The binder covers an exposed strand of its target, along with the start of a neighboring helix and the nearby loops. The target is an Lrp/AsnC ligand binding domain-containing protein from Sulfitobacter, and the binder is a 90-residue minibinder. All structures and binding effects here come from computation rather than measurement.

Target sequence: MSTCVFIQIRCTPGSTYRVAEAIALREIHSELYSTSGDFDLLMKLYIPAGEDVGVYINDKLLDIEGIERSLTTMTFKVF

Starting binder: SLPGMTMSQILLALADFLEKEVGATPLTATLDFEPGSEAELGEVRFVFEGKVYALFVYQRGDEIKLLVKELTPEQENKIDFDEIEAEFLN

Predicted structure:
């Protein structure tokens, strides 16, 4: 069973579109949005069964230049 | 044991413990990542006896620290992981 997670990404100033394009080219997200506030991007994706969430995210995404910080939220319950 | 576990493994184990042994209701688990940092931070939010709490986890190498806070309504809307890290290091 795959796990749905949400990732909030804060980008270095001026790099948001470059980071979003890099994510899109990797084709790992289900949804990707620009946002306002403390973070610049919001991404929804599914972690394959058997994968460690932190390792998977590091392997797929966090070597992209221009990411200052990310928060990955794992979900437990759908209402 | 906690040494050798990833942050996500730690958070999921803590959520399971909170549910099964404490009788709490886990809400979310969040991993905080900052490139270049030697430390990792995470949180499990949960409800216990009608109140919302966050169990924070700090991991640096083999070092693991835990901190539990009852969240105010203001804190439920945001938490500053930089402030939390500072509390672990004092």
């Amino acid at each position: 069973m795959s796990t749905c997670v949400f990732i909030q990404i804060r980008c270095t100033p001026g790099s948001t579109y470059r980071v979003a394009e890099a994510i899109a080219l990797r084709e790992i997200h289900s949804e990707l949005y620009s946002t306002s506030g403390d973070f610049d991007l919001l991404m929804k994706l599914y972690i394959p069964a058997g994968e460690d969430v932190g390792v998977y995210i590091n392997d797929k995404l966090l070597d992209i230049e221009g990411i200052e910080r990310s928060l990955t939220t794992m979900t437990f319950k759908v209402f | 044991s906690l040494p050798g576990m990833t942050m996500s493994q730690i958070l999921l184990a803590l959520a399971d413990f909170l549910e099964k042994e404490v009788g709490a209701t886990p809400l979310t688990a969040t991993l905080d990542f900052e490139p270049g940092s030697e430390a990792e931070l995470g949180e499990v939010r949960f409800v216990f006896e009608g109140k919302v709490y966050a169990l924070f986890v700090y991991q640096r190498g083999d070092e693991i620290k835990l901190l539990v806070k009852e969240l105010t309504p203001e804190q439920e809307n945001k938490i500053d992981f930089d402030e939390i890290e500072a509390e672990f290091l004092n």

The binder's first strand pairs with the target's strand through backbone hydrogen bonds, joining binder A29, L31 and F33 to target M74, T72 and S70, respectively. The binder's first helix lies over target D52, M74 and F76, while binder D32, E34 and D82 form salt bridges with target R69. Each mutant is made from the current lead, the best design so far, and compared with it.

## Mutant 1: position 81

The change is F to H at position 81, in the binder's third helix, where phenylalanine rests against target L71. Weaker binding is computed, so the starting design remains the current lead. Histidine only grazes target R69 and L71, and its smaller, more polar ring is probably a poorer cover for leucine.

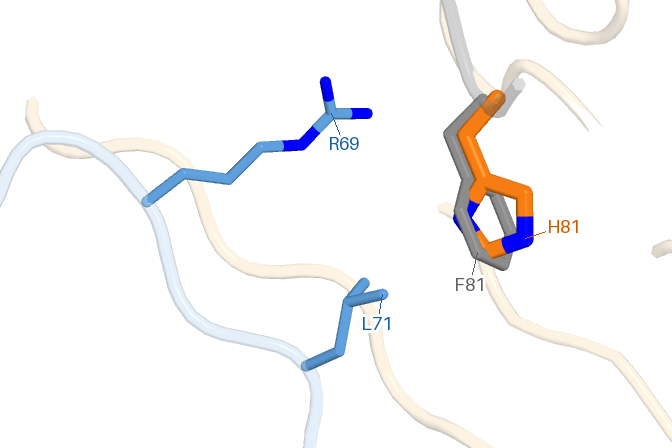
F to H at position 81, with the old side chain gray, the new one orange, and target R69 and L71 blue. Only one of the repeated predictions is pictured each time, with dashes for its possible hydrogen bonds; only those that persist from model to model count as bonds in the text.

## Mutant 2: position 33

F to Q at position 33 replaces a strand residue whose ring lies against target L62. The complex is predicted to hold together more tightly, and this mutant becomes the current lead. Glutamine keeps the L62 contact and the strand pairing, and adds a hydrogen bond to the backbone of target G54. Binder P35 also settles against target I67 and E68. These gains plausibly outweigh contacts lost elsewhere with target T72, T73 and M74.

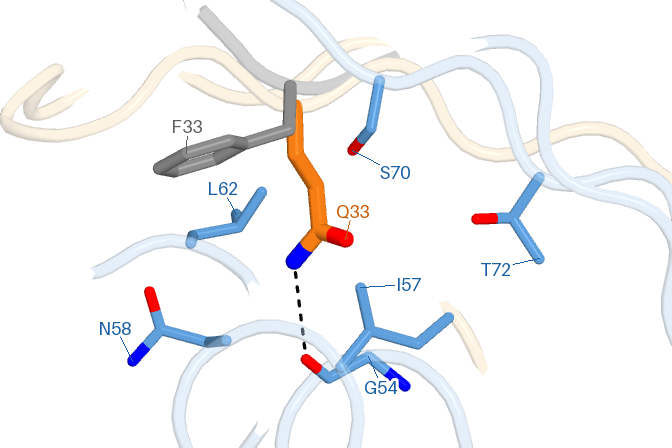
F to Q at position 33, with target G54, L62 and S70.

## Mutant 3: position 8

S to I at position 8 removes a first-helix hydroxyl that hydrogen bonds to target D52. Once it is introduced, the modelled interaction weakens, and the change is dropped. Isoleucine touches target D52, V53 and M74, while binder L11 loses contact with M74. A bulky, nonpolar group may fit poorly beside the aspartate.

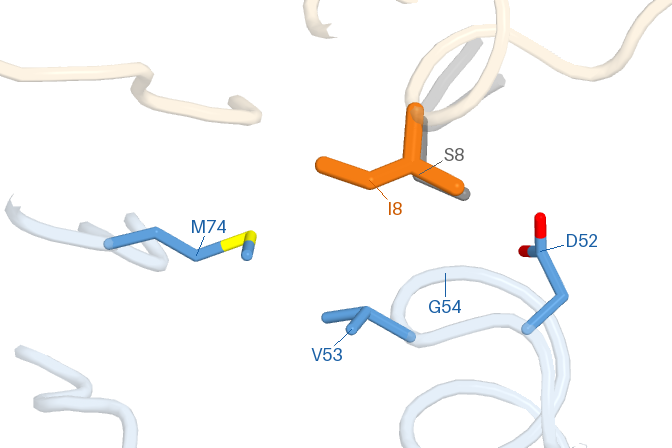
S to I at position 8, with target D52, V53 and M74.

## Mutant 4: position 33

Q to W at position 33 replaces the amide that reaches target G54. It yields a looser binder in the prediction, so glutamine stays. Tryptophan still meets target L62 but hydrogen bonds to target N58 instead, and binder P35 leaves target I67. The new bond apparently cannot make up for those losses.

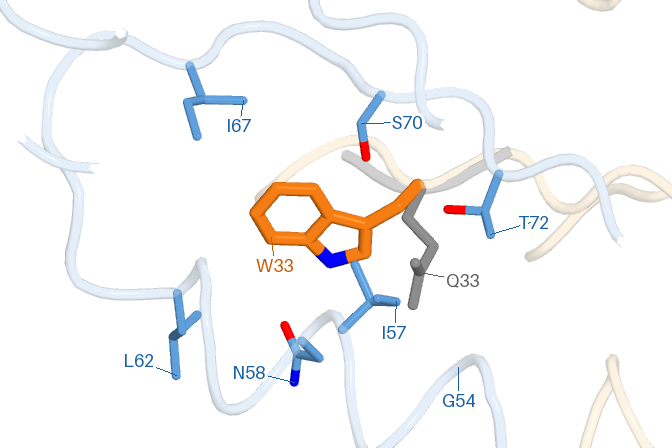
Q to W at position 33, with target G54, N58, L62 and I67.

## Mutant 5: positions 79 and 85

I to L at position 79, in a loop, comes with E to D at position 85, in the third helix. Neither original residue touches the target consistently. Computed binding is essentially unaltered, and neither change is kept. Binder L79 reaches target L71, binder D85 makes no lasting contact, and binder E34 loses its salt bridge to target R69. These shifts may cancel or simply matter little.

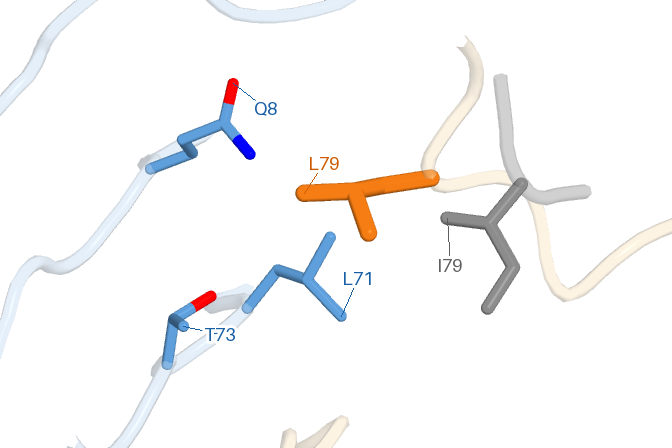
I to L at position 79, with target Q8, L71 and T73.

## Mutant 6: position 31

L to E at position 31 alters the strand residue paired with target T72. This variant is predicted to bind less tightly than the current lead and is set aside. The pairing survives, but binder S8 switches from target D52 to G54, and binder P35 loses target I67 and E68. A likely cost is placing a charge where it has limited access to water.

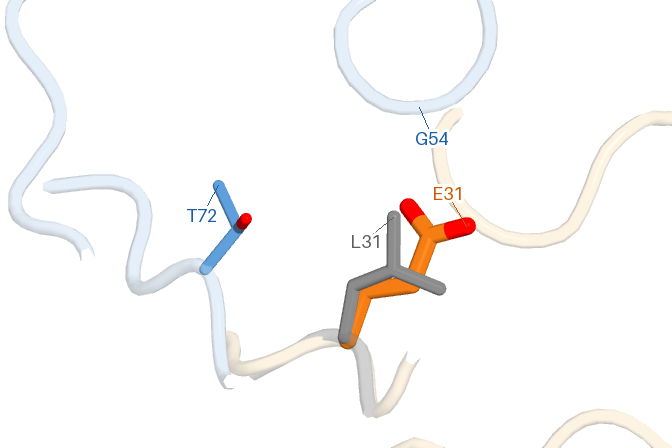
L to E at position 31, with target G54 and T72.

## Mutant 7: position 31

L to R at position 31 puts a positive charge in place of the same leucine, opposite target T72. The predicted interaction weakens greatly, and leucine stays. The backbone bond again persists, but binder T6 and S8 let go of target D52, which binder Q9 picks up. Since both charges fare badly, this site probably prefers a nonpolar side chain.

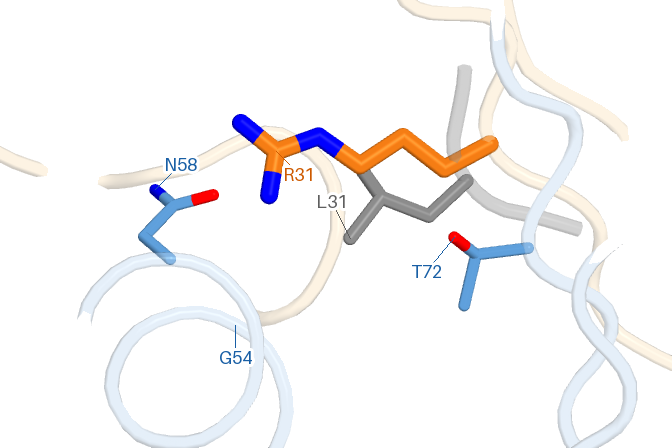
L to R at position 31, with target G54, N58 and T72.

## Mutant 8: positions 33 and 81

Q to T at position 33 and F to M at position 81 replace the residues that bond to target G54 and cover target L71, respectively. Together they yield a far looser binder in the model and are discarded. Threonine keeps target L62 but lacks the G54 bond, and methionine only brushes L71. Either loss could contribute.

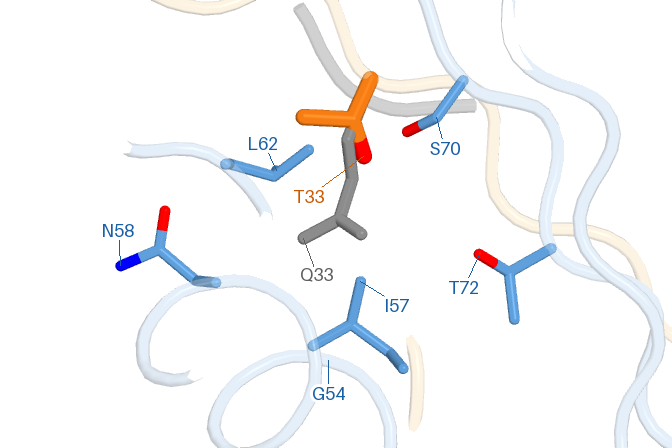
Q to T at position 33, with target G54, L62 and S70.

## Mutant 9: position 81

F to W at position 81 enlarges the ring lying on target L71. Tighter binding is computed, making this the current lead. Tryptophan keeps the L71 contact, and binder K78 now lies against target D38. Given the result with histidine, a broad hydrophobic ring seems to suit this patch.

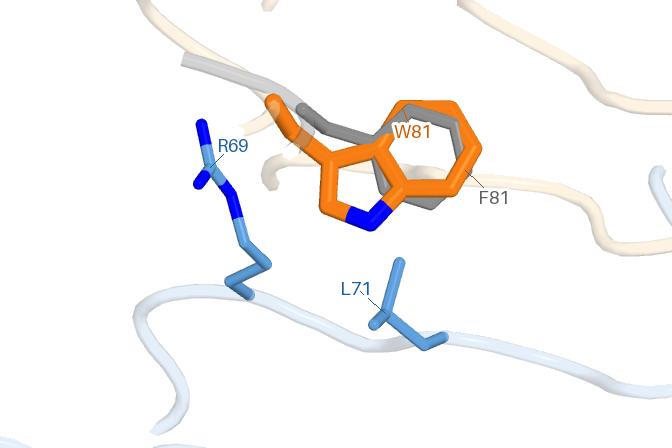
F to W at position 81, with target R69 and L71.

## Mutant 10: positions 11 and 82

L to K at position 11 replaces a first-helix contact with target M74, and D to N at position 82 neutralizes a third-helix partner of target R69. The complex is predicted to be far less tightly bound, and both changes are dropped. Each new residue hardly reaches its partner, and binder S8 loses target D52 and M74. The broken salt bridge, the charge beside methionine, or both could be responsible.

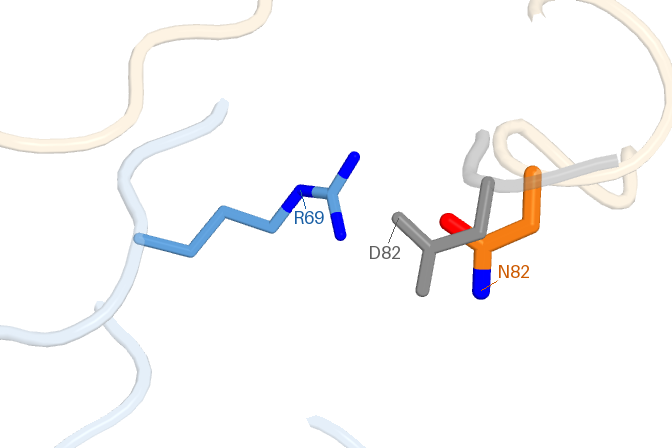
D to N at position 82, with target R69.

## Mutant 11: positions 26 and 27

P to S at position 26 and L to M at position 27 alter the start of the binder's strand, where proline rests on target F76 and leucine skims it. The modelled interaction persists about unaltered, and the current lead stands. Serine loses the contact and methionine remains marginal, but binder L12 now meets F76, perhaps compensating.

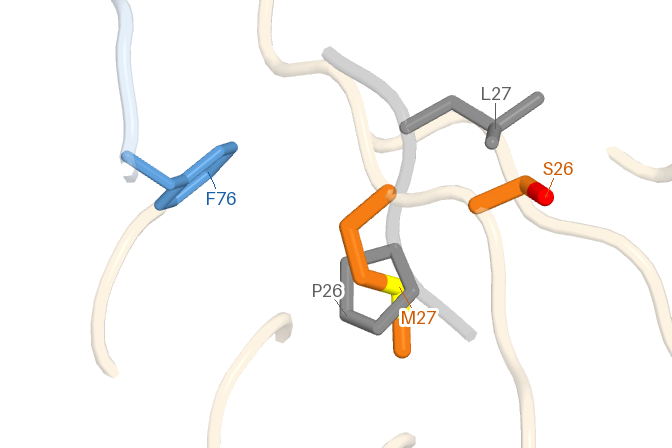
P to S at position 26 and L to M at position 27, with target F76.

## Mutant 12: position 29

A to V at position 29 enlarges a strand residue touching target M74 and F76. It yields a binder predicted to match the current lead, and is not kept. Valine preserves those contacts and the backbone bond, while binder S8 and L11 lose M74. The added bulk may merely redistribute the packing.

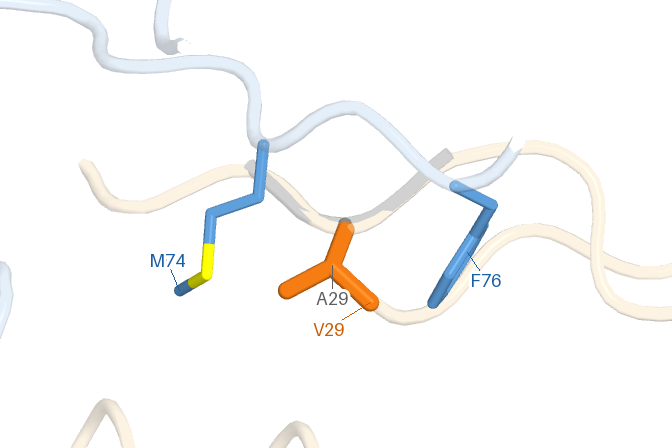
A to V at position 29, with target M74 and F76.

## Mutant 13: positions 12 and 33

L to D at position 12 replaces a first-helix residue lightly touching target F76, while Q to F at position 33 removes the amide bonded to target G54. Much weaker binding is computed, and neither change carries forward. Aspartate sits at the fringe of target M74, and phenylalanine leans on target N58 without the G54 bond. Reversing the earlier gain probably hurts, as may a charge near a hydrophobic patch, but their shares cannot be separated.

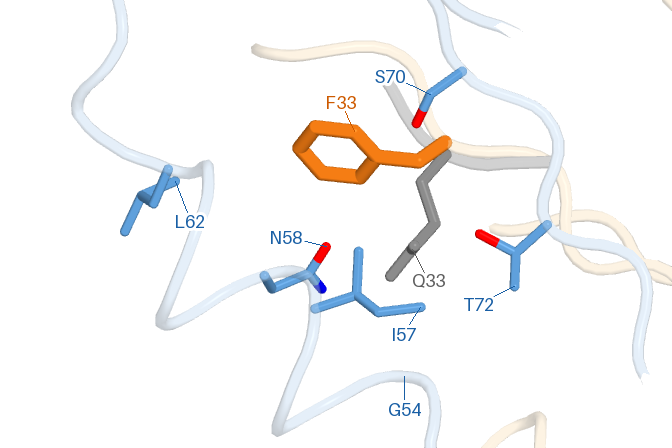
Q to F at position 33, with target G54, N58 and S70.

## Mutant 14: position 29

A to L at position 29 puts a longer side chain where alanine meets target M74 and F76. The variant is expected to bind about as tightly as the current lead, so alanine stays. Leucine keeps the same partners, and binder L31 gains contact with M74 as binder L11 loses it. As with valine, there seems to be room for bulk but little reward.

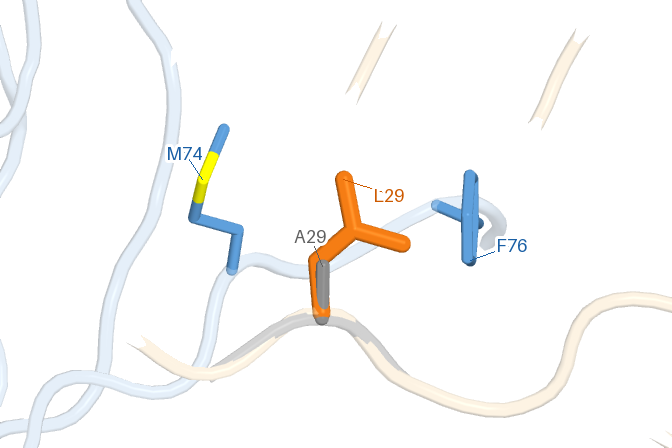
A to L at position 29, with target M74 and F76.

## Mutant 15: position 78

K to R at position 78 exchanges a loop residue that forms a salt bridge with target D38. The predicted interaction remains much the same, and lysine is retained. Arginine reproduces both the packing and the bridge, suggesting that either positive group serves.

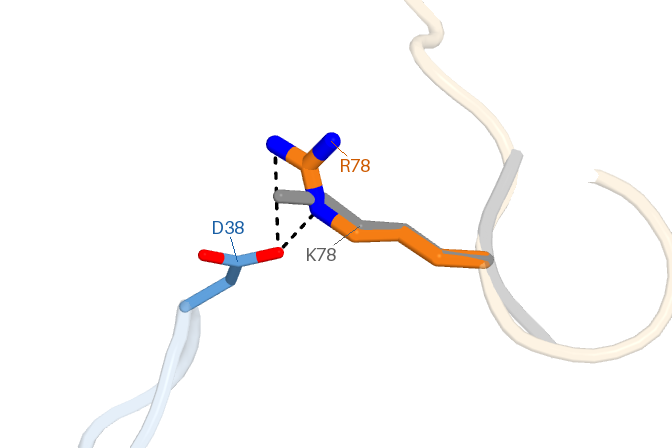
K to R at position 78, with target D38.

## Mutant 16: position 11

L to M at position 11 replaces the leucine against target M74. It yields an equivalent binder in the model and is not adopted. Methionine makes only glancing contact with M74, and binder S8 shifts its hydrogen bond from target D52 to G54. Close packing from position 11 appears dispensable.

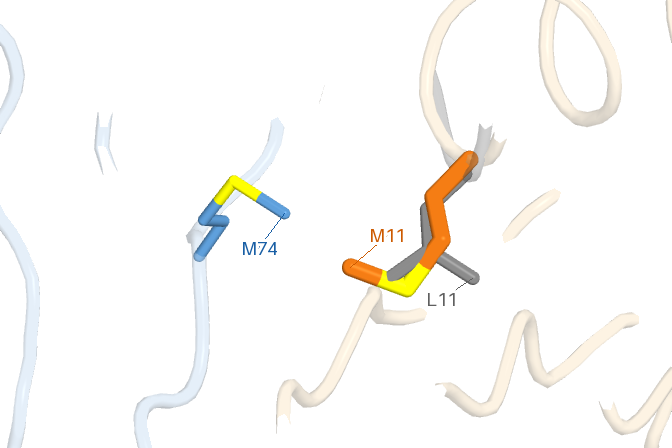
L to M at position 11, with target M74.

## Mutant 17: positions 27 and 34

L to Q at position 27 comes with E to K at position 34. The leucine skims target F76, and the glutamate, in a loop, forms a salt bridge with target R69. Tighter binding is computed, and both changes enter the current lead. Glutamine only brushes target T75 and F76, while lysine lies against R69, bringing like charges close. The contacts do not explain the gain, and neither change can be credited alone.

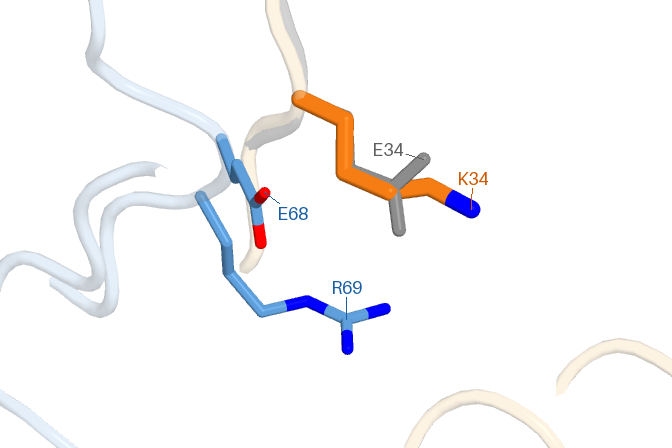
E to K at position 34, with target E68 and R69.

## Mutant 18: position 8

S to N at position 8 swaps the hydroxyl bonded to target D52 for an amide. The complex is predicted to be about as tight as before, and serine stays. Asparagine rests against target D52 and V53 without the hydrogen bond, so that bond seems unnecessary if the side chain remains compact and polar.

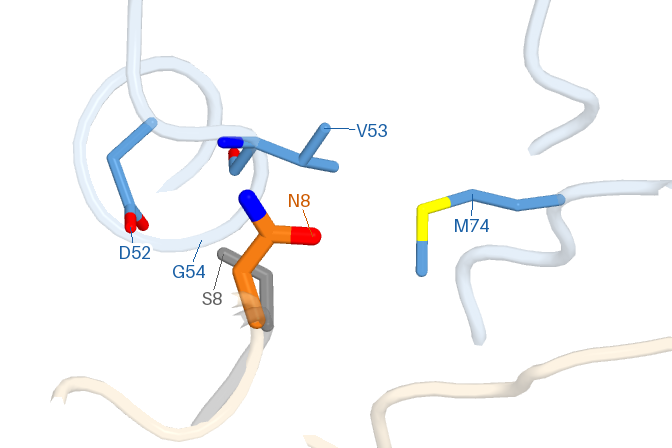
S to N at position 8, with target D52 and V53.

## Mutant 19: position 8

S to K at position 8 replaces the same partner of target D52 with a long, positive side chain. Once it is introduced, the modelled interaction weakens, and the current lead stands. Lysine lies against target D52, V53 and M74 without forming a salt bridge. Like isoleucine, it may bring more hydrocarbon bulk than this site comfortably holds.

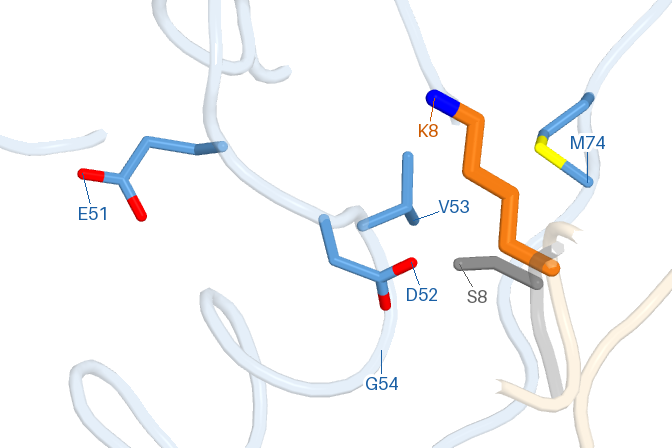
S to K at position 8, with target E51, D52, V53 and M74.

## The resulting design

The best design overall is mutant 17, predicted to bind far better than the start, with a confidently modelled interface. It carries L to Q at position 27, F to Q at position 33, E to K at position 34 and F to W at position 81.

Final binder: SLPGMTMSQILLALADFLEKEVGATPQTATLDQKPGSEAELGEVRFVFEGKVYALFVYQRGDEIKLLVKELTPEQENKIDWDEIEAEFLN

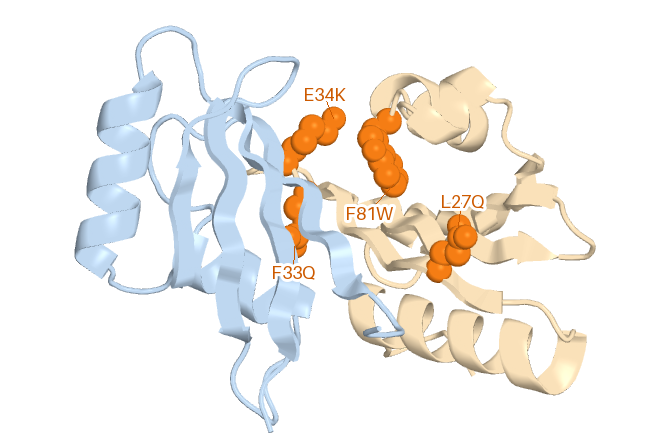
The final complex, with the target pale blue, the binder pale orange, and side chains that differ from the start as orange spheres.

## What this target wants

The predictions favor a binder whose positions 29, 31 and 33 pair with the target's exposed strand. The clearest side-chain preferences are glutamine at binder position 33, reaching the backbone of target G54 while touching L62, and a large aromatic at binder position 81, with tryptophan the best tried, over target L71. They also favor leucine over a charged residue at binder position 31, and a compact, neutral, polar residue at position 8, beside target D52.

The favored design keeps binder D32 and D82 against target R69, though neither is tested alone, and either lysine or arginine at binder position 78 suits target D38. Binder Q27 and K34 are favored as a pair, for unclear reasons. Around target M74 and F76, the predictions tolerate several nonpolar side chains without rewarding extra size.

They argue against charge at binder position 31, isoleucine or lysine at 8, aromatic rings at 33 and histidine at 81. Charges at binder positions 11 and 12 also look risky, although each appears only alongside another change.